Interviewer: A tryptophan stands out on this site, flanked by a lysine and a leucine along one helix. The target is a HEAT repeat domain-containing protein from Klebsiella pneumoniae, possibly just one domain of it, and the binder is a 77-residue minibinder.

The target sequence is ILTKDKGRWKESIPYVSSLLTHDSVKIQAKALWLLGVMGLVYPLSVQDAVPVIASFFDSPEPLLRERAINALGRIGRGDYSLIEPYWT

The starting binder is MSMKELLMGLYAYILVLIEEYGYSEEEVRRSVFEADEDDDSDEAYGFVPDLSPEEKEGVKEPVEEFIDKYFEELEQQ

Predicted complex (target, then binder):
Amino acid sequence: ILTKDKGRWKESIPYVSSLLTHDSVKIQAKALWLLGVMGLVYPLSVQDAVPVIASFFDSPEPLLRERAINALGRIGRGDYSLIEPYWT
Amino acid sequence: MSMKELLMGLYAYILVLIEEYGYSEEEVRRSVFEADEDDDSDEAYGFVPDLSPEEKEGVKEPVEEFIDKYFEELEQQ
Repeated sequence: ILTKDKGRWKESIPYVSSLLTHDSVKIQAKALWLLGVMGLVYPLSVQDAVPVIASFFDSPEPLLRERAINALGRIGRGDYSLIEPYWT
Repeated sequence: MSMKELLMGLYAYILVLIEEYGYSEEEVRRSVFEADEDDDSDEAYGFVPDLSPEEKEGVKEPVEEFIDKYFEELEQQ
């Protein structure tokens, strides 16, 4: 049965990460936003996505650059060590 | 990307809207199915309109069922 708590989020993270490969910039932006929100609560669960998120810092799309910075910032509020290599 | 991956990602989007941001059923449906040409919101308005025609057709029934079941189960608690 479906759960109403944040436990289901951890199961979803690999699927959210796969949205980063979608052709639509807006879908990619939603994925970055989701990874940030989920990573604030479960930073270790998104750690494998951190290098991929950071790769969007150089995106030609301003929306994707902004969302990537926000996502890593949120993850870092949960566990700074996960983003340190990419933040400085 | 597979339809399964897309659906699971979209379900996650819906869960975050409800569980983190307190969206009502109507707000979830608007955020998922309706387009916004000038969307500046942090939540990124419109998920399904950004999908390909094949993807739109494939996700419609499962996503509507997911939303229906979620709010029906919430009411039973």

How should we read what follows?

Designer: Every structure and binding effect here is computed, and nothing is measured. That tryptophan is the target's W33. Each variant is compared with the reference, the best design so far.

Interviewer: Take E to S at binder position 19. Is it predicted to bind more weakly than the reference, or more strongly?

Designer: Probably neither; the predictions are roughly equal. In the binder's first helix, E19 rests against target K4 and hydrogen-bonds to target W9. Serine gives up K4 but keeps the hydrogen bond, which may be the part that matters. The reference stays.

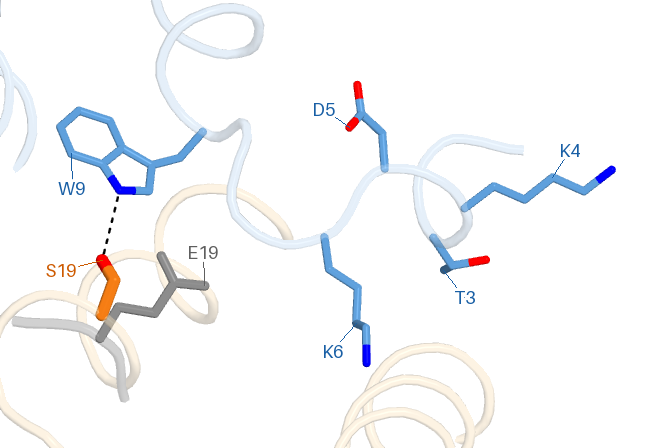
E to S at position 19 near target K4 and W9, with the old side chain gray, the new one orange and target residues blue. Each close-up shows one of several predicted models, with close polar atoms joined by dashes; the description keeps to bonds found in a majority of the models.

Interviewer: Would V to P at 16, F to Y at 47 and F to L at 66 make a stronger or a weaker candidate?

Designer: Far weaker, it seems, with no reliable placement predicted. Binder V16, in the first helix, nestles among target W9, W33, L34, V37 and M38. The binder's loop residue F47 covers target L19, I27 and K30, and its third-helix F66 touches target L2. Proline could disrupt the helix, but the substitutions can't be judged separately.

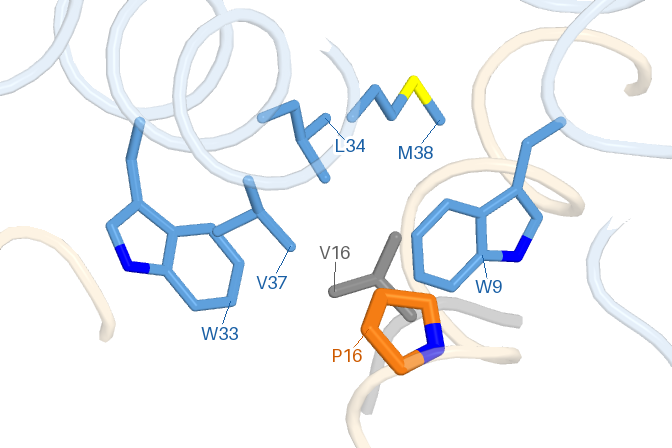
V to P at position 16, laid onto the reference pose beside target W9, W33 and L34.

Interviewer: Rate A to V at 12, L to V at 15 and E to F at 55.

Designer: Very harmful to predicted binding, most likely; again no trustworthy pose emerges. In the binder's first helix, A12 grazes target S12, V16, L34 and M38, and L15 leans on target R8. Its third-helix E55 hydrogen-bonds to target H22, which phenylalanine's side chain cannot do. Branched valines might also crowd or loosen the helix.

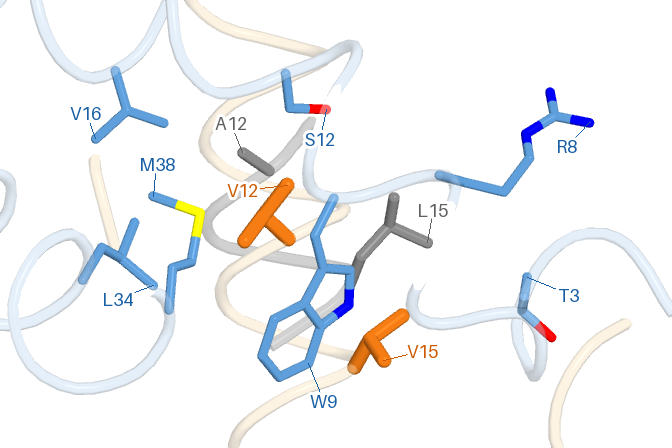
A to V at position 12 and L to V at 15, near target R8, S12 and L34.

Interviewer: If M to Y at 8 were built, would it beat the reference?

Designer: Probably not; they'd be even. Both side chains lie against target Y15 from the first helix, and binder E5 adds a contact with target S18. There appears to be room for a ring, but no reward.

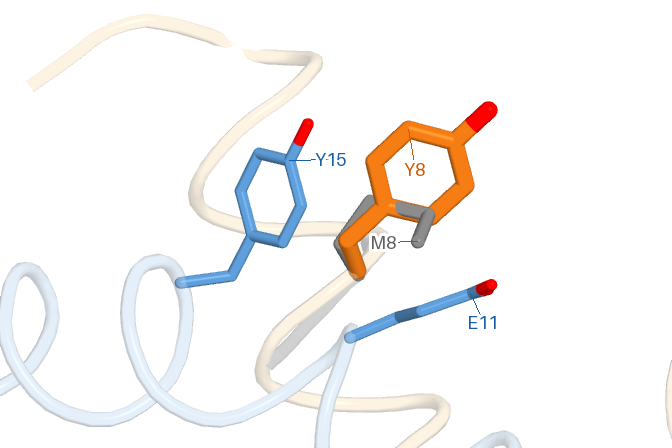
M to Y at position 8, beside target E11 and Y15.

Interviewer: With E to T at 5, V to N at 16 and E to S at 19, is the modelled binding weaker or stronger?

Designer: Much weaker, most likely, and the binder's placement becomes uncertain. All sit in the first helix. Serine 19 is tolerated alone, so suspicion falls on the others. Binder E5 normally rests on target Y15, and asparagine at 16 would bring a polar amide to a greasy patch.

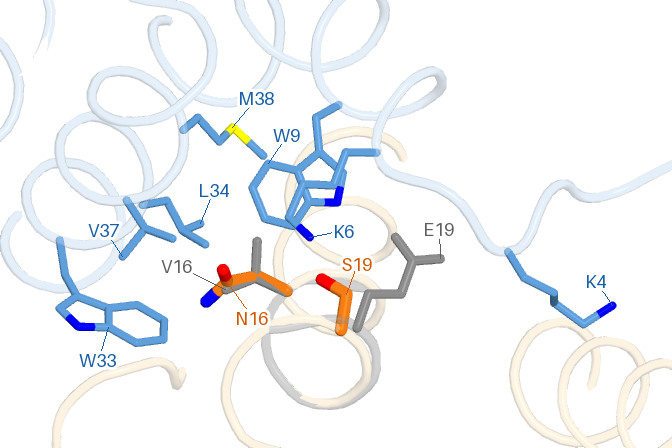
V to N at position 16 and E to S at 19, laid onto the reference pose near target W9, W33 and L34.

Interviewer: Does E to R at 20 give a stronger or a weaker candidate?

Designer: A far weaker one, by prediction. Binder E20, in the first helix, forms a salt bridge with target K6 and touches target W9. Arginine holds no lasting contact and the pose shifts, taking binder E5 off target Y15 and binder V16 off target W33. Repulsion from K6 is a plausible cause.

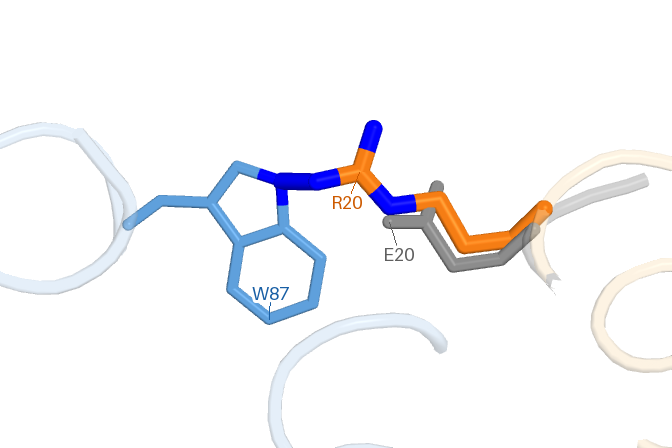
E to R at position 20, with the old binder laid onto the new pose and target W87 drawn.

Interviewer: How do you rate G to F at 9, D to E at 42 and Y to H at 45?

Designer: Most likely very harmful. Binder G9, in the first helix, only skims the target, whereas phenylalanine presses on target V16, L19, K30, A31 and L34. In the loop, glutamate 42 gains a salt bridge to target R74 and a backbone hydrogen bond with W33, and histidine 45 one with K30. Yet binder F47 comes off target L19, and binder E55 stops packing on target H22. The new ring may displace its neighbours, though that is untested alone.

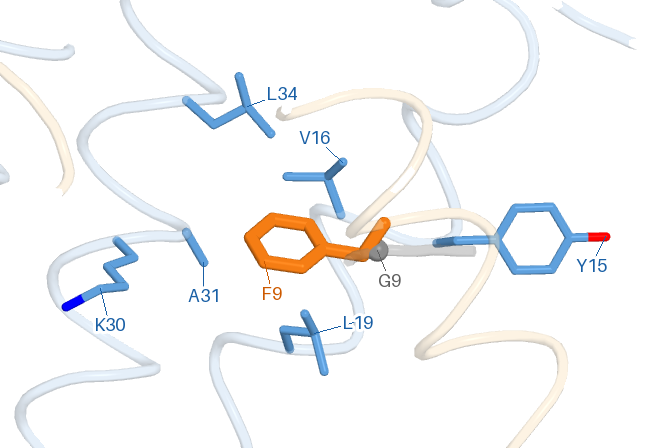
G to F at position 9, among target V16, L19, K30 and L34.

Interviewer: Would A to P at 44 outdo the reference?

Designer: Probably not; expect a tie. The loop alanine brushes target K30 and R67, while proline settles against target W33 and R67. Loops often accommodate proline, but the extra packing brings no predicted gain.

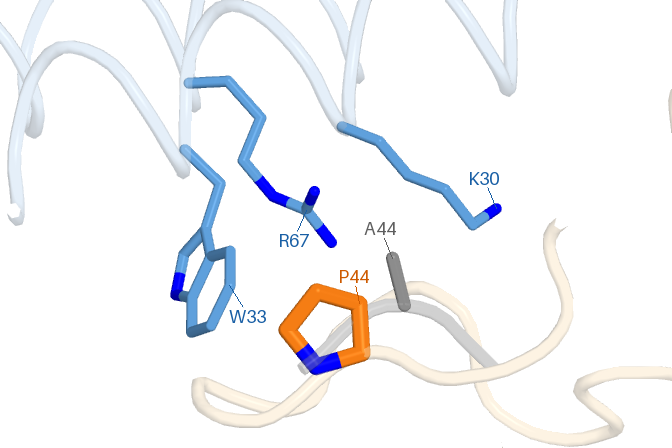
A to P at position 44, near target K30, W33 and R67.

Interviewer: Is Y to F at 13 expected to bind more weakly or more strongly?

Designer: Probably about equally. Either ring reaches from the first helix to target K30, W33 and L34, suggesting that the hydroxyl is dispensable here.

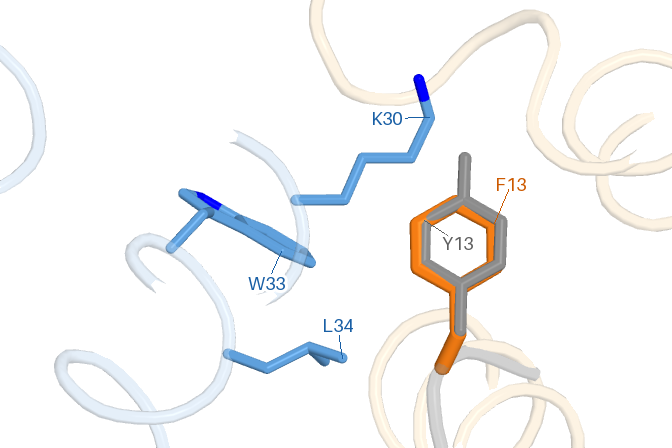
Y to F at position 13, against target K30, W33 and L34.

Interviewer: And E to N at 73, a stronger or a weaker candidate?

Designer: Neither; it seems equivalent. The third-helix glutamate touches target I1, and the shorter asparagine lets go. That contact apparently contributes little in this design.

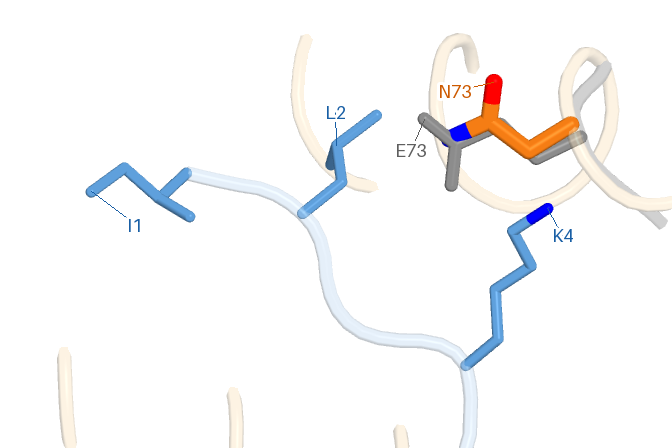
E to N at position 73, near target I1, L2 and K4.

Interviewer: Rate D to E at 39.

Designer: Neutral for computed binding, most likely. The loop aspartate has no persistent partner, and the longer glutamate only just reaches target K26. The starting design remains the reference.

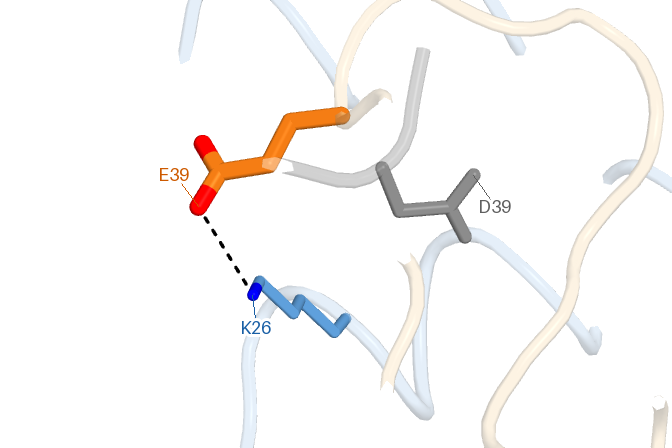
D to E at position 39, near target K26.

Interviewer: Suppose D to Q at 50 were built. Would it beat the reference?

Designer: Most likely, yes. The loop aspartate lies against target K26 and I27 and forms a salt bridge with K30. Glutamine keeps the packing and loses the bridge, so contacts alone don't explain the gain. A neutral amide may cost less to shield from water beside I27. This variant becomes the reference.

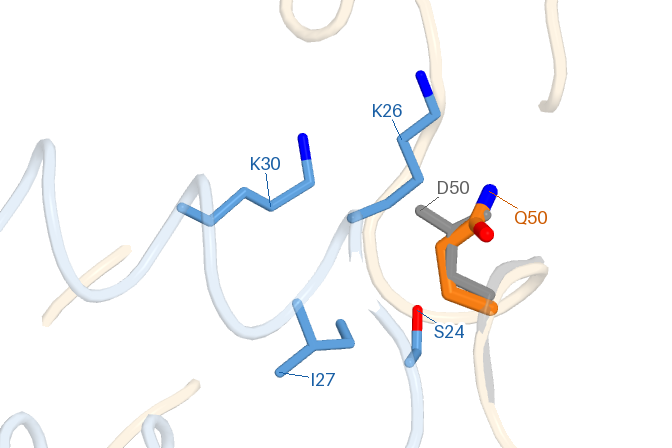
D to Q at position 50, beside target K26, I27 and K30.

Interviewer: Consider E to R at 55, E to Q at 73 and Q to K at 77. Is the predicted binding weaker, or stronger?

Designer: Far weaker, most likely. In the third helix, arginine 55 loses the hydrogen bond and packing with target H22, and binder L51 leaves that histidine too. Position 73 grazes target L2 either way, while the terminal lysine loses a faint touch on target I1 and L2. I suspect the loss around H22, but no variant isolates it.

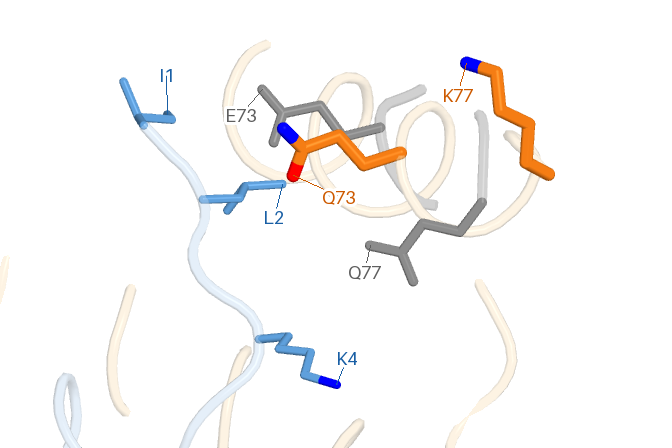
E to Q at position 73 and Q to K at 77, near target I1, L2 and K4.

Interviewer: Do E to Q at 5, L to R at 15 and D to S at 38 make a stronger or a weaker candidate?

Designer: Stronger, it seems. In the first helix, glutamine 5 stays on target Y15. Leucine 15 only brushes target R8 and W9 in this reference, but arginine hydrogen-bonds to the backbone of target I1 and lies along R8, despite their like charges. Loop position 38 has no stable contact before or after. Binder V16 also gains target M38, binder F66 gains target I1, and binder E73 hydrogen-bonds to target L2's backbone. A better grip on the target's first residues may explain it, though credit belongs to the set. All three substitutions carry forward.

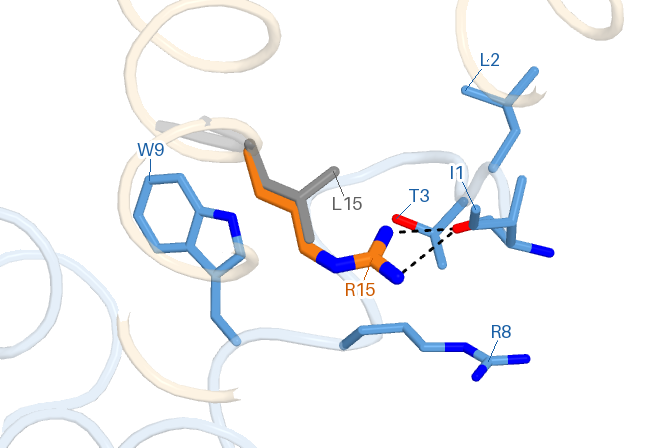
L to R at position 15, near target I1, R8 and W9.

Interviewer: What is your rating of E to D at 20?

Designer: Harmful, most likely. Aspartate keeps the salt bridge with target K6 and the contact with W9. However, binder R15, V16 and F66 lose their packing on target R8, M38 and I1, respectively. A shorter acid may pull the helix out of position to reach its partner.

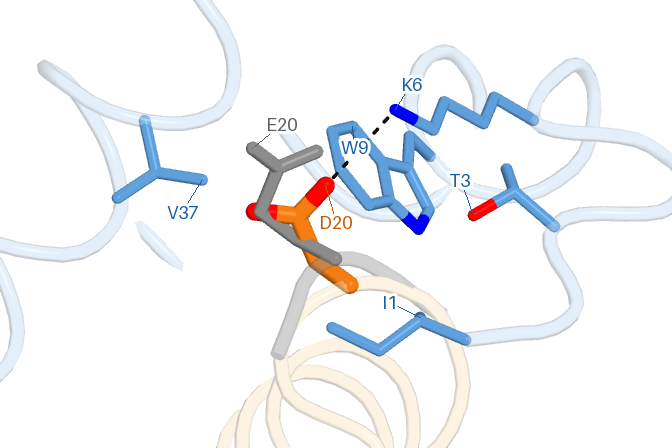
E to D at position 20, near target K6 and W9.

Interviewer: Would M to Q at 1 come out ahead of the reference?

Designer: Probably not; it would fall short. The binder's opening methionine spreads over target S18, L19 and H22, while glutamine finds no steady hold, perhaps because it is too polar. The contacts from binder V16 to target M38 and binder F66 to target I1 also disappear.

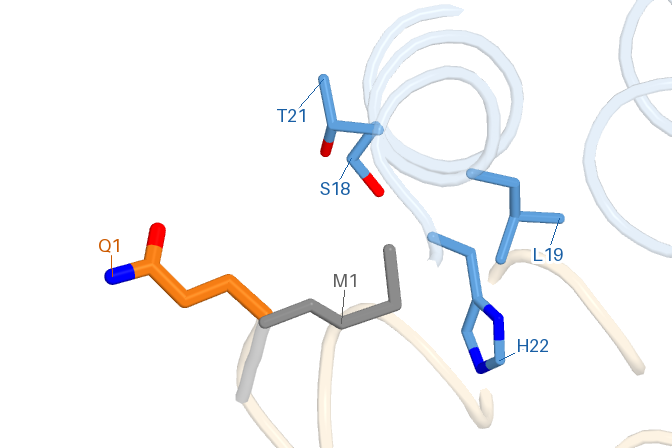
M to Q at position 1, near target S18, L19 and H22.

Interviewer: Would E to Q at 19, Q to S at 50 and L to W at 74 be expected to weaken binding or strengthen it?

Designer: Weaken it, most likely. Glutamine 19 keeps the hydrogen bond to target W9 but moves from K6 to D5. Serine 50 retains target I27, leaves K26 and gains a backbone hydrogen bond with S24. In the third helix, tryptophan 74 loses leucine's contact with target L2. Binder V16, F66 and E73 also lose their recently gained contacts. The cause could lie in any of these substitutions.

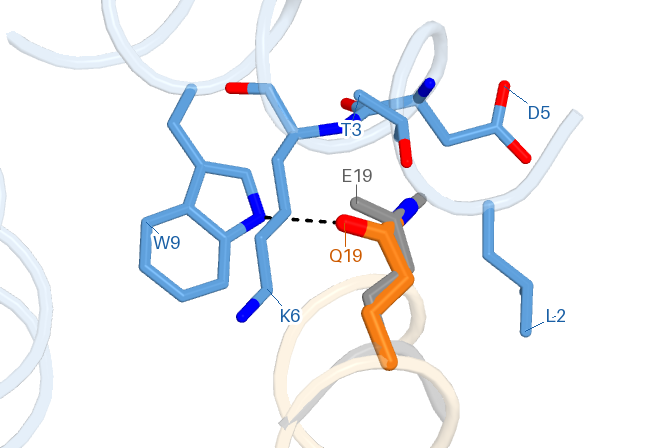
E to Q at position 19, near target D5, K6 and W9.

Interviewer: Which design is best overall?

Designer: The one with D to Q at 50, E to Q at 5, L to R at 15 and D to S at 38. It is predicted to bind far better than the start, with a confidently modelled interface.

Its sequence is MSMKQLLMGLYAYIRVLIEEYGYSEEEVRRSVFEADESDDSDEAYGFVPQLSPEEKEGVKEPVEEFIDKYFEELEQQ

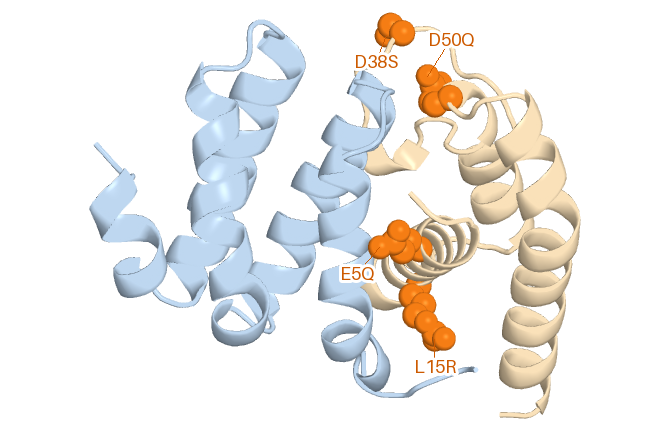
The final complex, with the target pale blue, the binder pale orange and side chains that differ from the start as orange spheres.

Interviewer: So what does this target want from a binder?

Designer: The predictions favor a nonpolar core: valine at binder position 16 against target W9, W33 and L34, an aromatic ring at 13 beside it, and F47 and M1 around target L19. At the edges they favor glutamate at 20 for target K6, a hydrogen-bonding side chain at 19 for target W9, and glutamine over aspartate at 50. On evidence from combined substitutions, they also favor keeping glutamate at 55 for target H22, and arginine at 15 alongside glutamine at 5 and serine at 38.

They argue against reversing or shortening the acid at 20 and against glutamine at 1. Proline or asparagine at 16, and added bulk at 9 or 12, are suspect, though seen only in combinations. Binder positions 8, 39, 44 and 73 tolerate the single substitutions tried, and extra contacts alone do not promise better predicted binding.